Biochemist: This site on a STAS domain-containing protein from Rhodobacterales mixes greasy leucines and aromatic rings with polar and charged loop residues. How does a nanobody cover the first kind while satisfying the second?

The target sequence is MTRHVPLHDRLDHRSAPALLEALRAGAGDDLVLDAADVRHLGALPLQILLSAAKTRAASGRSTRLVNASDACLEMLDLFGFTPDTLTRPETWT

The starting nanobody is QLQLVESGGGLVQAGGSMRLSCAASRNLDIPWMGWHRQAPGKQRELVAKILFDRIFKADSVKGRFTISRDNTKNTVYLQMNSLKVEDTAVYYCAAEPVVTDEVYWGQGTQVTVSS

Structural biologist: Every structure and outcome here is computed, and none rests on a binding measurement. Numbering runs sequentially along each chain, without an antibody scheme. Initially, the binder's CDR3 loop meets target Asp12, His13 and His40, CDR1 touches Phe79, and CDR2 reaches from the helix carrying Leu44 to Trp92. Each trial makes one substitution in the parent sequence, meaning the best design so far.

Biochemist: What does valine 99 to glutamine do in CDR3?

Structural biologist: The calculation is indifferent, so valine stays. Either side chain only grazes target His13.

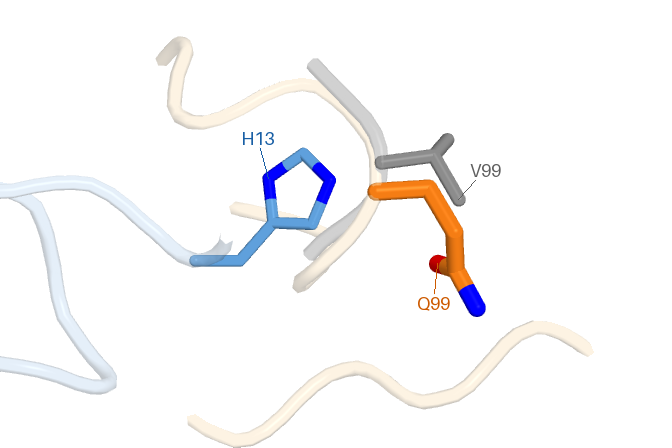
Valine 99 to glutamine beside target His13, with the old side chain gray, the new one orange and target residues blue. In every panel, a dashed line is a polar contact in that particular model; the text counts only contacts that most of the models share.

Biochemist: And phenylalanine 56 to glutamate, in CDR2?

Structural biologist: It comes out about level, and the parent sequence stands. The ring rests on target Phe81, whereas glutamate only brushes Gly80 and Phe81, which suggests that the ring brings little net benefit.

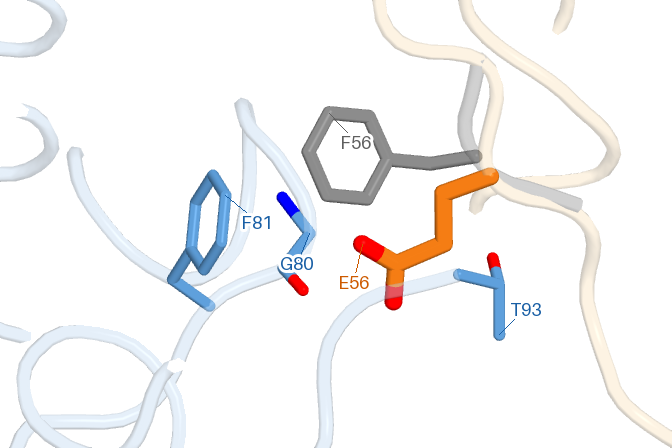
Phenylalanine 56 to glutamate near target Gly80, Phe81 and Thr93.

Biochemist: What about valine 98 to asparagine, in CDR3?

Structural biologist: That is a predicted loss. Valine lies against target His13 and hydrogen-bonds to it through the backbone. The variant has no reliable modelled placement, so a need for nonpolar character here is only an inference.

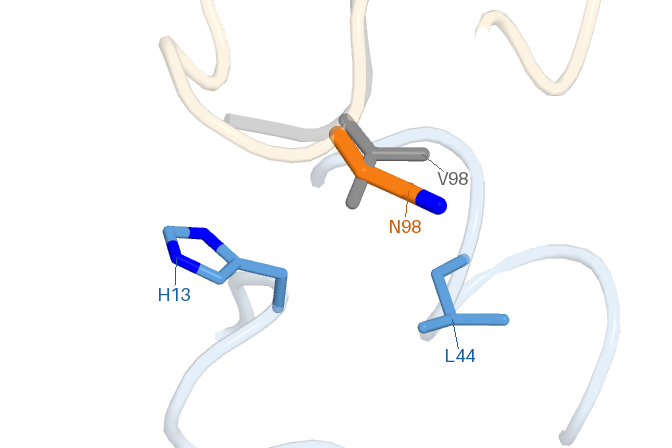
Valine 98 to asparagine near target His13 and Leu44.

Biochemist: How does proline 31 to isoleucine fare in CDR1?

Structural biologist: The calculation disfavors it. Proline hardly reaches target Ala43, and the variant's position is too uncertain to interpret. Proline's rigidity may help shape the loop.

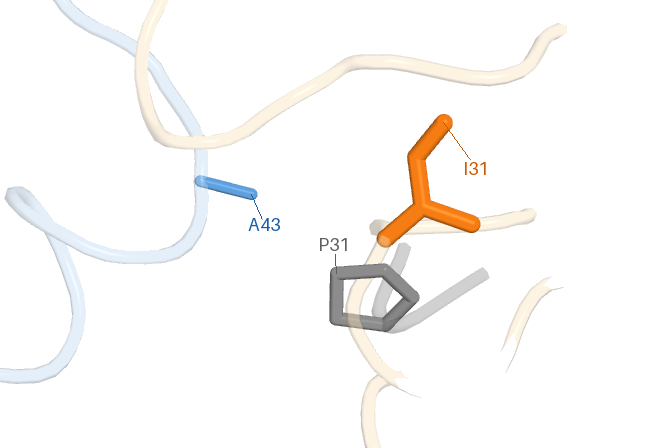
Proline 31 to isoleucine near target Ala43, with the variant overlaid on the earlier design's pose.

Biochemist: And next door, tryptophan 32 to phenylalanine?

Structural biologist: This is a better predicted binder and becomes the parent sequence. Both rings sit against target Phe79, so the contacts don't explain the difference. Perhaps the smaller ring fits more comfortably.

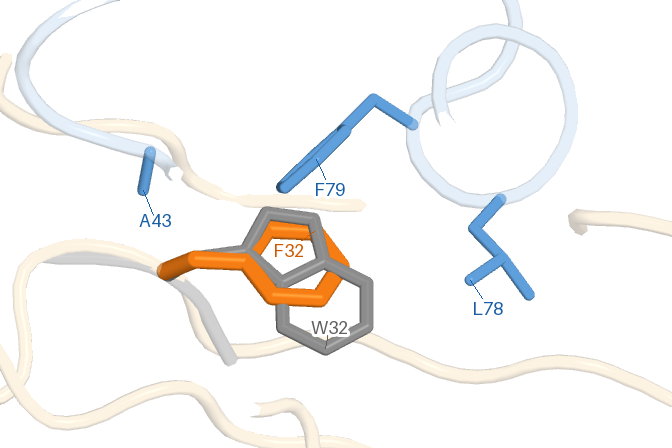
Tryptophan 32 to phenylalanine near target Ala43, Leu78 and Phe79.

Biochemist: What happens with aspartate 101 to tyrosine, in CDR3?

Structural biologist: A large predicted loss follows. Although close to the like-charged target Asp12, aspartate nestles against it and His13, hydrogen-bonds to His13's side chain and backbone, and bonds to His40 through its own backbone. The tyrosine variant cannot be placed with confidence; its bulky ring probably disrupts that network.

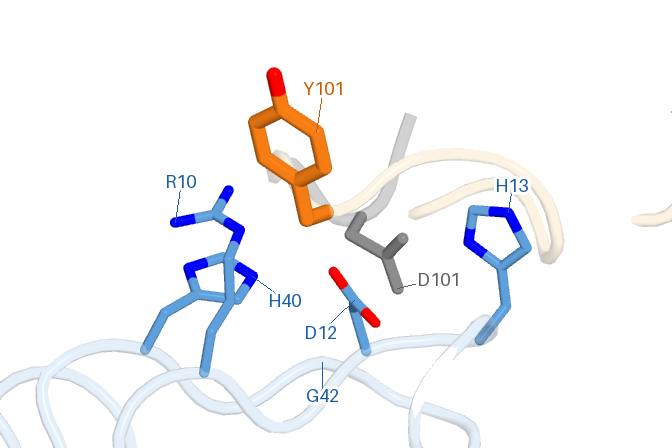
Aspartate 101 to tyrosine near target Asp12, His13 and His40.

Biochemist: And valine 98 to leucine?

Structural biologist: Leucine is favored by the calculation and carried forward. It keeps the backbone hydrogen bond and packing with target His13 while also reaching Leu44. Longer nonpolar reach plausibly helps, consistent with polar asparagine faring poorly.

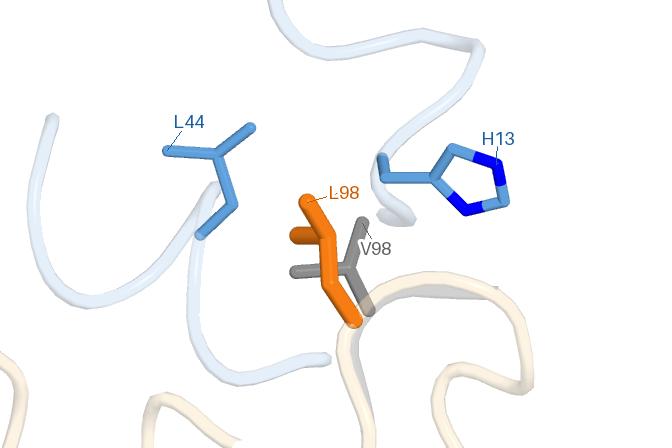
Valine 98 to leucine near target His13 and Leu44.

Biochemist: What about arginine 54 to leucine, in CDR2?

Structural biologist: It gives a poorer predicted binder. Arginine hydrogen-bonds to target Gln47 and leans on Trp92, though near the positive target Lys54. Leucine removes that repulsion and still meets Trp92, but gives up the hydrogen bond, and binder Phe56 loses contact with target Phe81 and Trp92. Those costs may outweigh the relief.

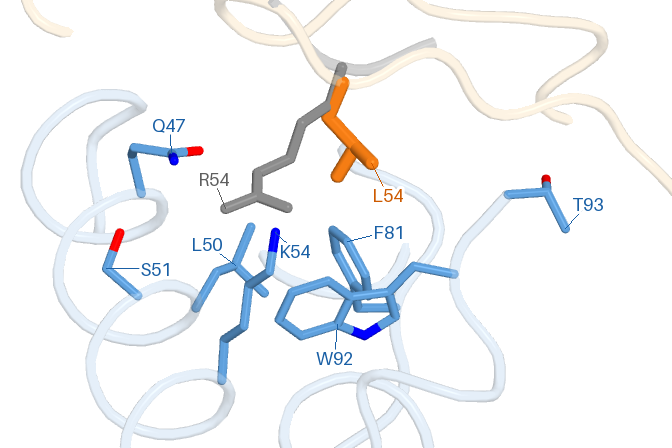
Arginine 54 to leucine near target Gln47, Lys54, Phe81 and Trp92.

Biochemist: And phenylalanine 56 to glycine?

Structural biologist: That brings a predicted gain and enters the parent sequence. The ring's contacts with target Phe81 and Trp92 vanish, glycine makes no lasting replacement, and binder Lys49 stops packing against target Phe79. Lost contacts don't explain a gain, though extra room or backbone freedom might, and glutamate would offer less of either.

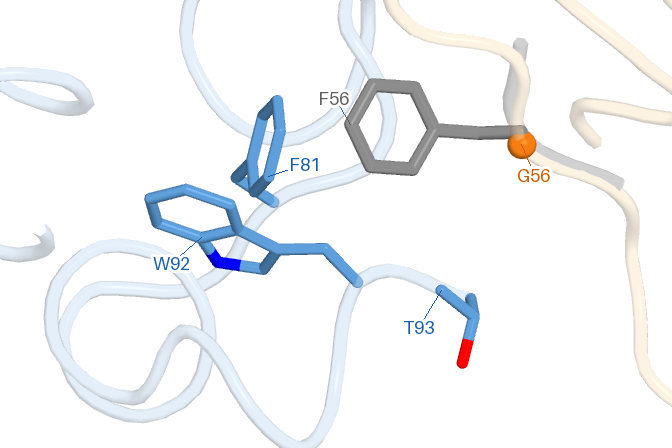
Phenylalanine 56 to glycine near target Phe81, Trp92 and Thr93.

Biochemist: What does arginine 54 to leucine do in this parent sequence?

Structural biologist: Here the calculation favors it, and it is kept. Leucine retains target Trp92, shedding arginine's Gln47 hydrogen bond, its Leu50 contact and the repulsion from target Lys54. The binder's framework Leu46 also meets target Gly80. The two trials of this substitution differ only at binder position 56, so its value depends on that neighbor, perhaps because no ring remains there to be displaced.

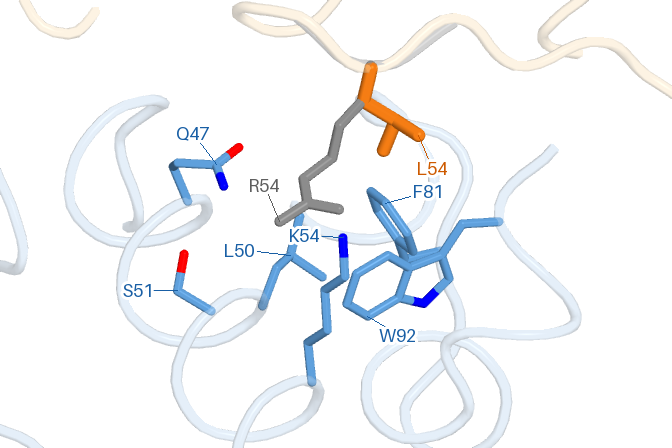
Arginine 54 to leucine near target Gln47, Leu50, Lys54 and Trp92.

Biochemist: And phenylalanine 32 to tryptophan, the starting residue?

Structural biologist: It is strongly disfavored. Either ring contacts target Leu78 and Phe79. With tryptophan, binder Lys49 gains a hydrogen bond to the backbone of target Gly80 and binder Glu96 meets target Phe79, while binder Leu46 leaves Gly80. Added contacts need not mean a better fit, and both comparisons point to the smaller ring.

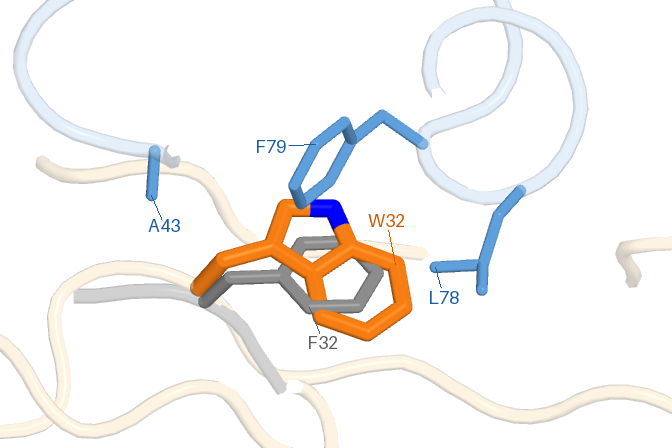
Phenylalanine 32 to tryptophan near target Ala43, Leu78 and Phe79.

Biochemist: How about valine 99 to threonine?

Structural biologist: The prediction is essentially unchanged, and valine remains. Both just skim target His13. Binder Pro31 and Leu98 lose their packing with target Ala43 and His13, respectively, at no evident cost.

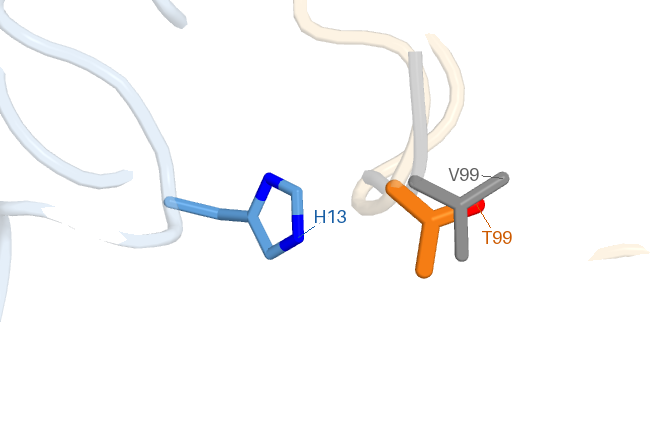
Valine 99 to threonine beside target His13.

Biochemist: What comes of leucine 54 to valine?

Structural biologist: A predicted loss. The shorter side chain seems unable to reach target Trp92 and finds no other stable partner, while binder Leu46 parts from target Gly80.

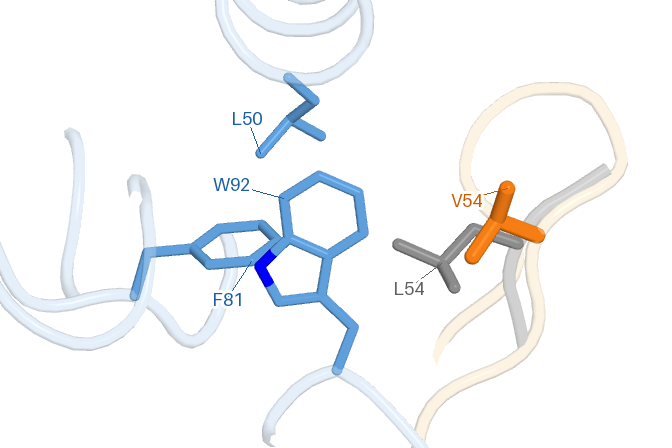
Leucine 54 to valine near target Leu50, Phe81 and Trp92.

Biochemist: And leucine 54 to tyrosine?

Structural biologist: This is a poorer predicted binder, so leucine stays. Tyrosine touches target Gln47 and Leu50 as well as Trp92, so contacts alone don't account for it. Its bulk or hydroxyl may suit the space less well.

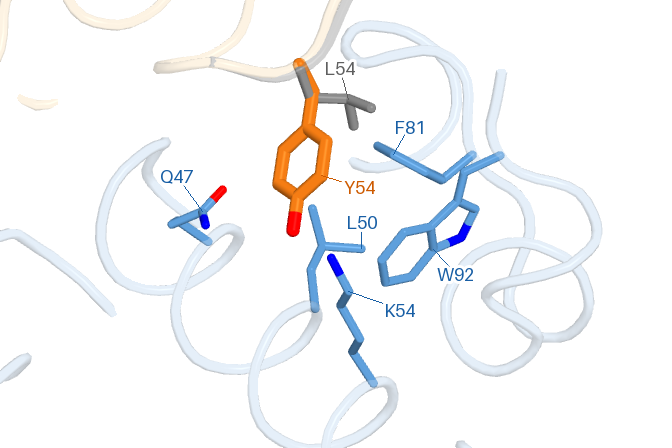
Leucine 54 to tyrosine near target Gln47, Leu50 and Trp92.

Biochemist: What about isoleucine 55 to phenylalanine, also in CDR2?

Structural biologist: The predicted loss is large. Isoleucine scarcely meets target Trp92 and Thr93, whereas the ring presses on Leu50 and Trp92. Binder Leu51 trades target Ala43 for Gln47, binder Lys49 loses its hydrogen bond to the target Phe79 backbone, and binder Leu46 leaves target Gly80. The ring appears to shift the wider interface.

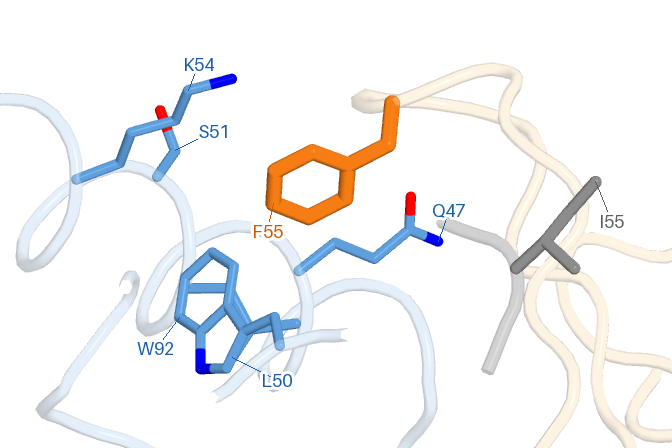
Isoleucine 55 to phenylalanine near target Leu50 and Trp92, with the old binder overlaid on the new pose.

Biochemist: And phenylalanine 52 to leucine, in the same loop?

Structural biologist: The calculation disfavors it heavily. Phenylalanine spans target Leu44 and Gln47, but leucine holds only Gln47, and binder Leu46 loses target Gly80. Uncovering the nonpolar Leu44 is a likely cost.

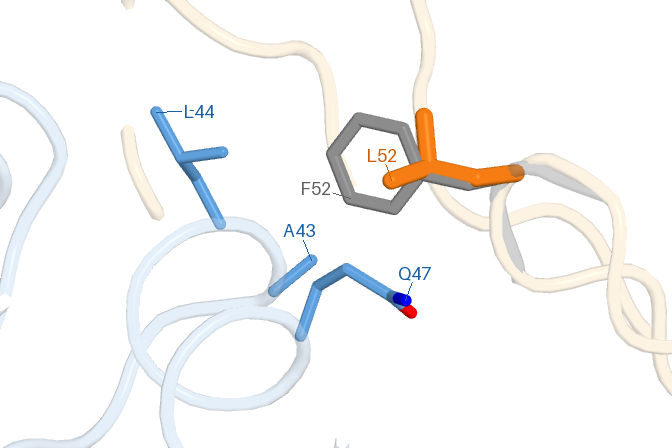
Phenylalanine 52 to leucine near target Ala43, Leu44 and Gln47.

Biochemist: How does phenylalanine 52 to methionine compare with the parent sequence?

Structural biologist: It is a far poorer predicted binder. Methionine likewise keeps target Gln47 and misses Leu44, suggesting that a broad ring matters here beyond simple greasiness.

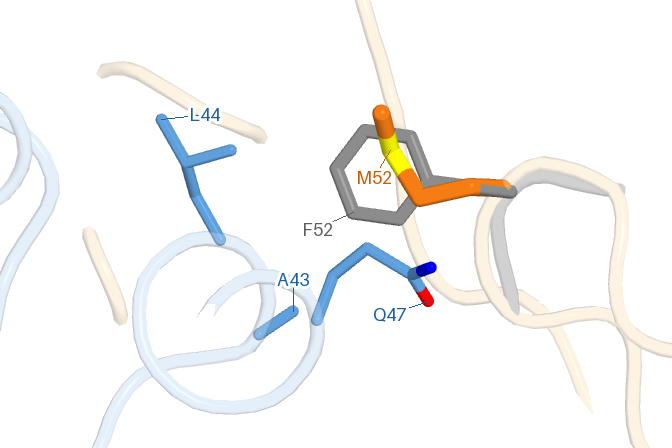
Phenylalanine 52 to methionine near target Ala43, Leu44 and Gln47.

Biochemist: Which design ranks highest overall?

Structural biologist: The one combining tryptophan 32 to phenylalanine, arginine 54 to leucine, phenylalanine 56 to glycine and valine 98 to leucine. It is a far better predicted binder than the start, with a confidently modelled interface.

Its sequence is QLQLVESGGGLVQAGGSMRLSCAASRNLDIPFMGWHRQAPGKQRELVAKILFDLIGKADSVKGRFTISRDNTKNTVYLQMNSLKVEDTAVYYCAAEPLVTDEVYWGQGTQVTVSS

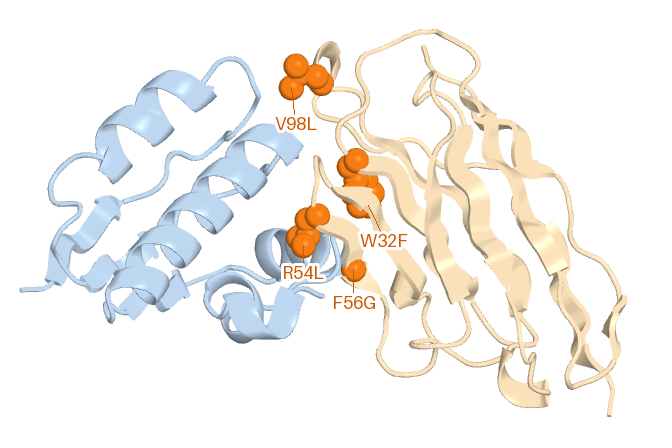
The whole final complex, with the target pale blue, the binder pale orange and side chains that differ from the start as orange spheres.

Biochemist: So what does this target want from a binder?

Structural biologist: The predictions favor nonpolar side chains of well-matched size: Phe32 against target Leu78 and Phe79, Phe52 across target Leu44 and Gln47, Leu98 on target His13 and Leu44, and Leu54 on target Trp92 when paired with binder Gly56. They also favor keeping binder Pro31 and the compact, hydrogen-bonding Asp101. Binder His36, Lys49 and Glu96 bond to the target backbone, and Glu102 forms a salt bridge with target Arg10, though no trial tests these.

Binder position 99 tolerates both polar replacements tried. The calculation argues against tryptophan at 32, leucine or methionine at 52, valine or tyrosine at 54, phenylalanine at 55, asparagine at 98 and tyrosine at 101, even where a larger ring adds contacts.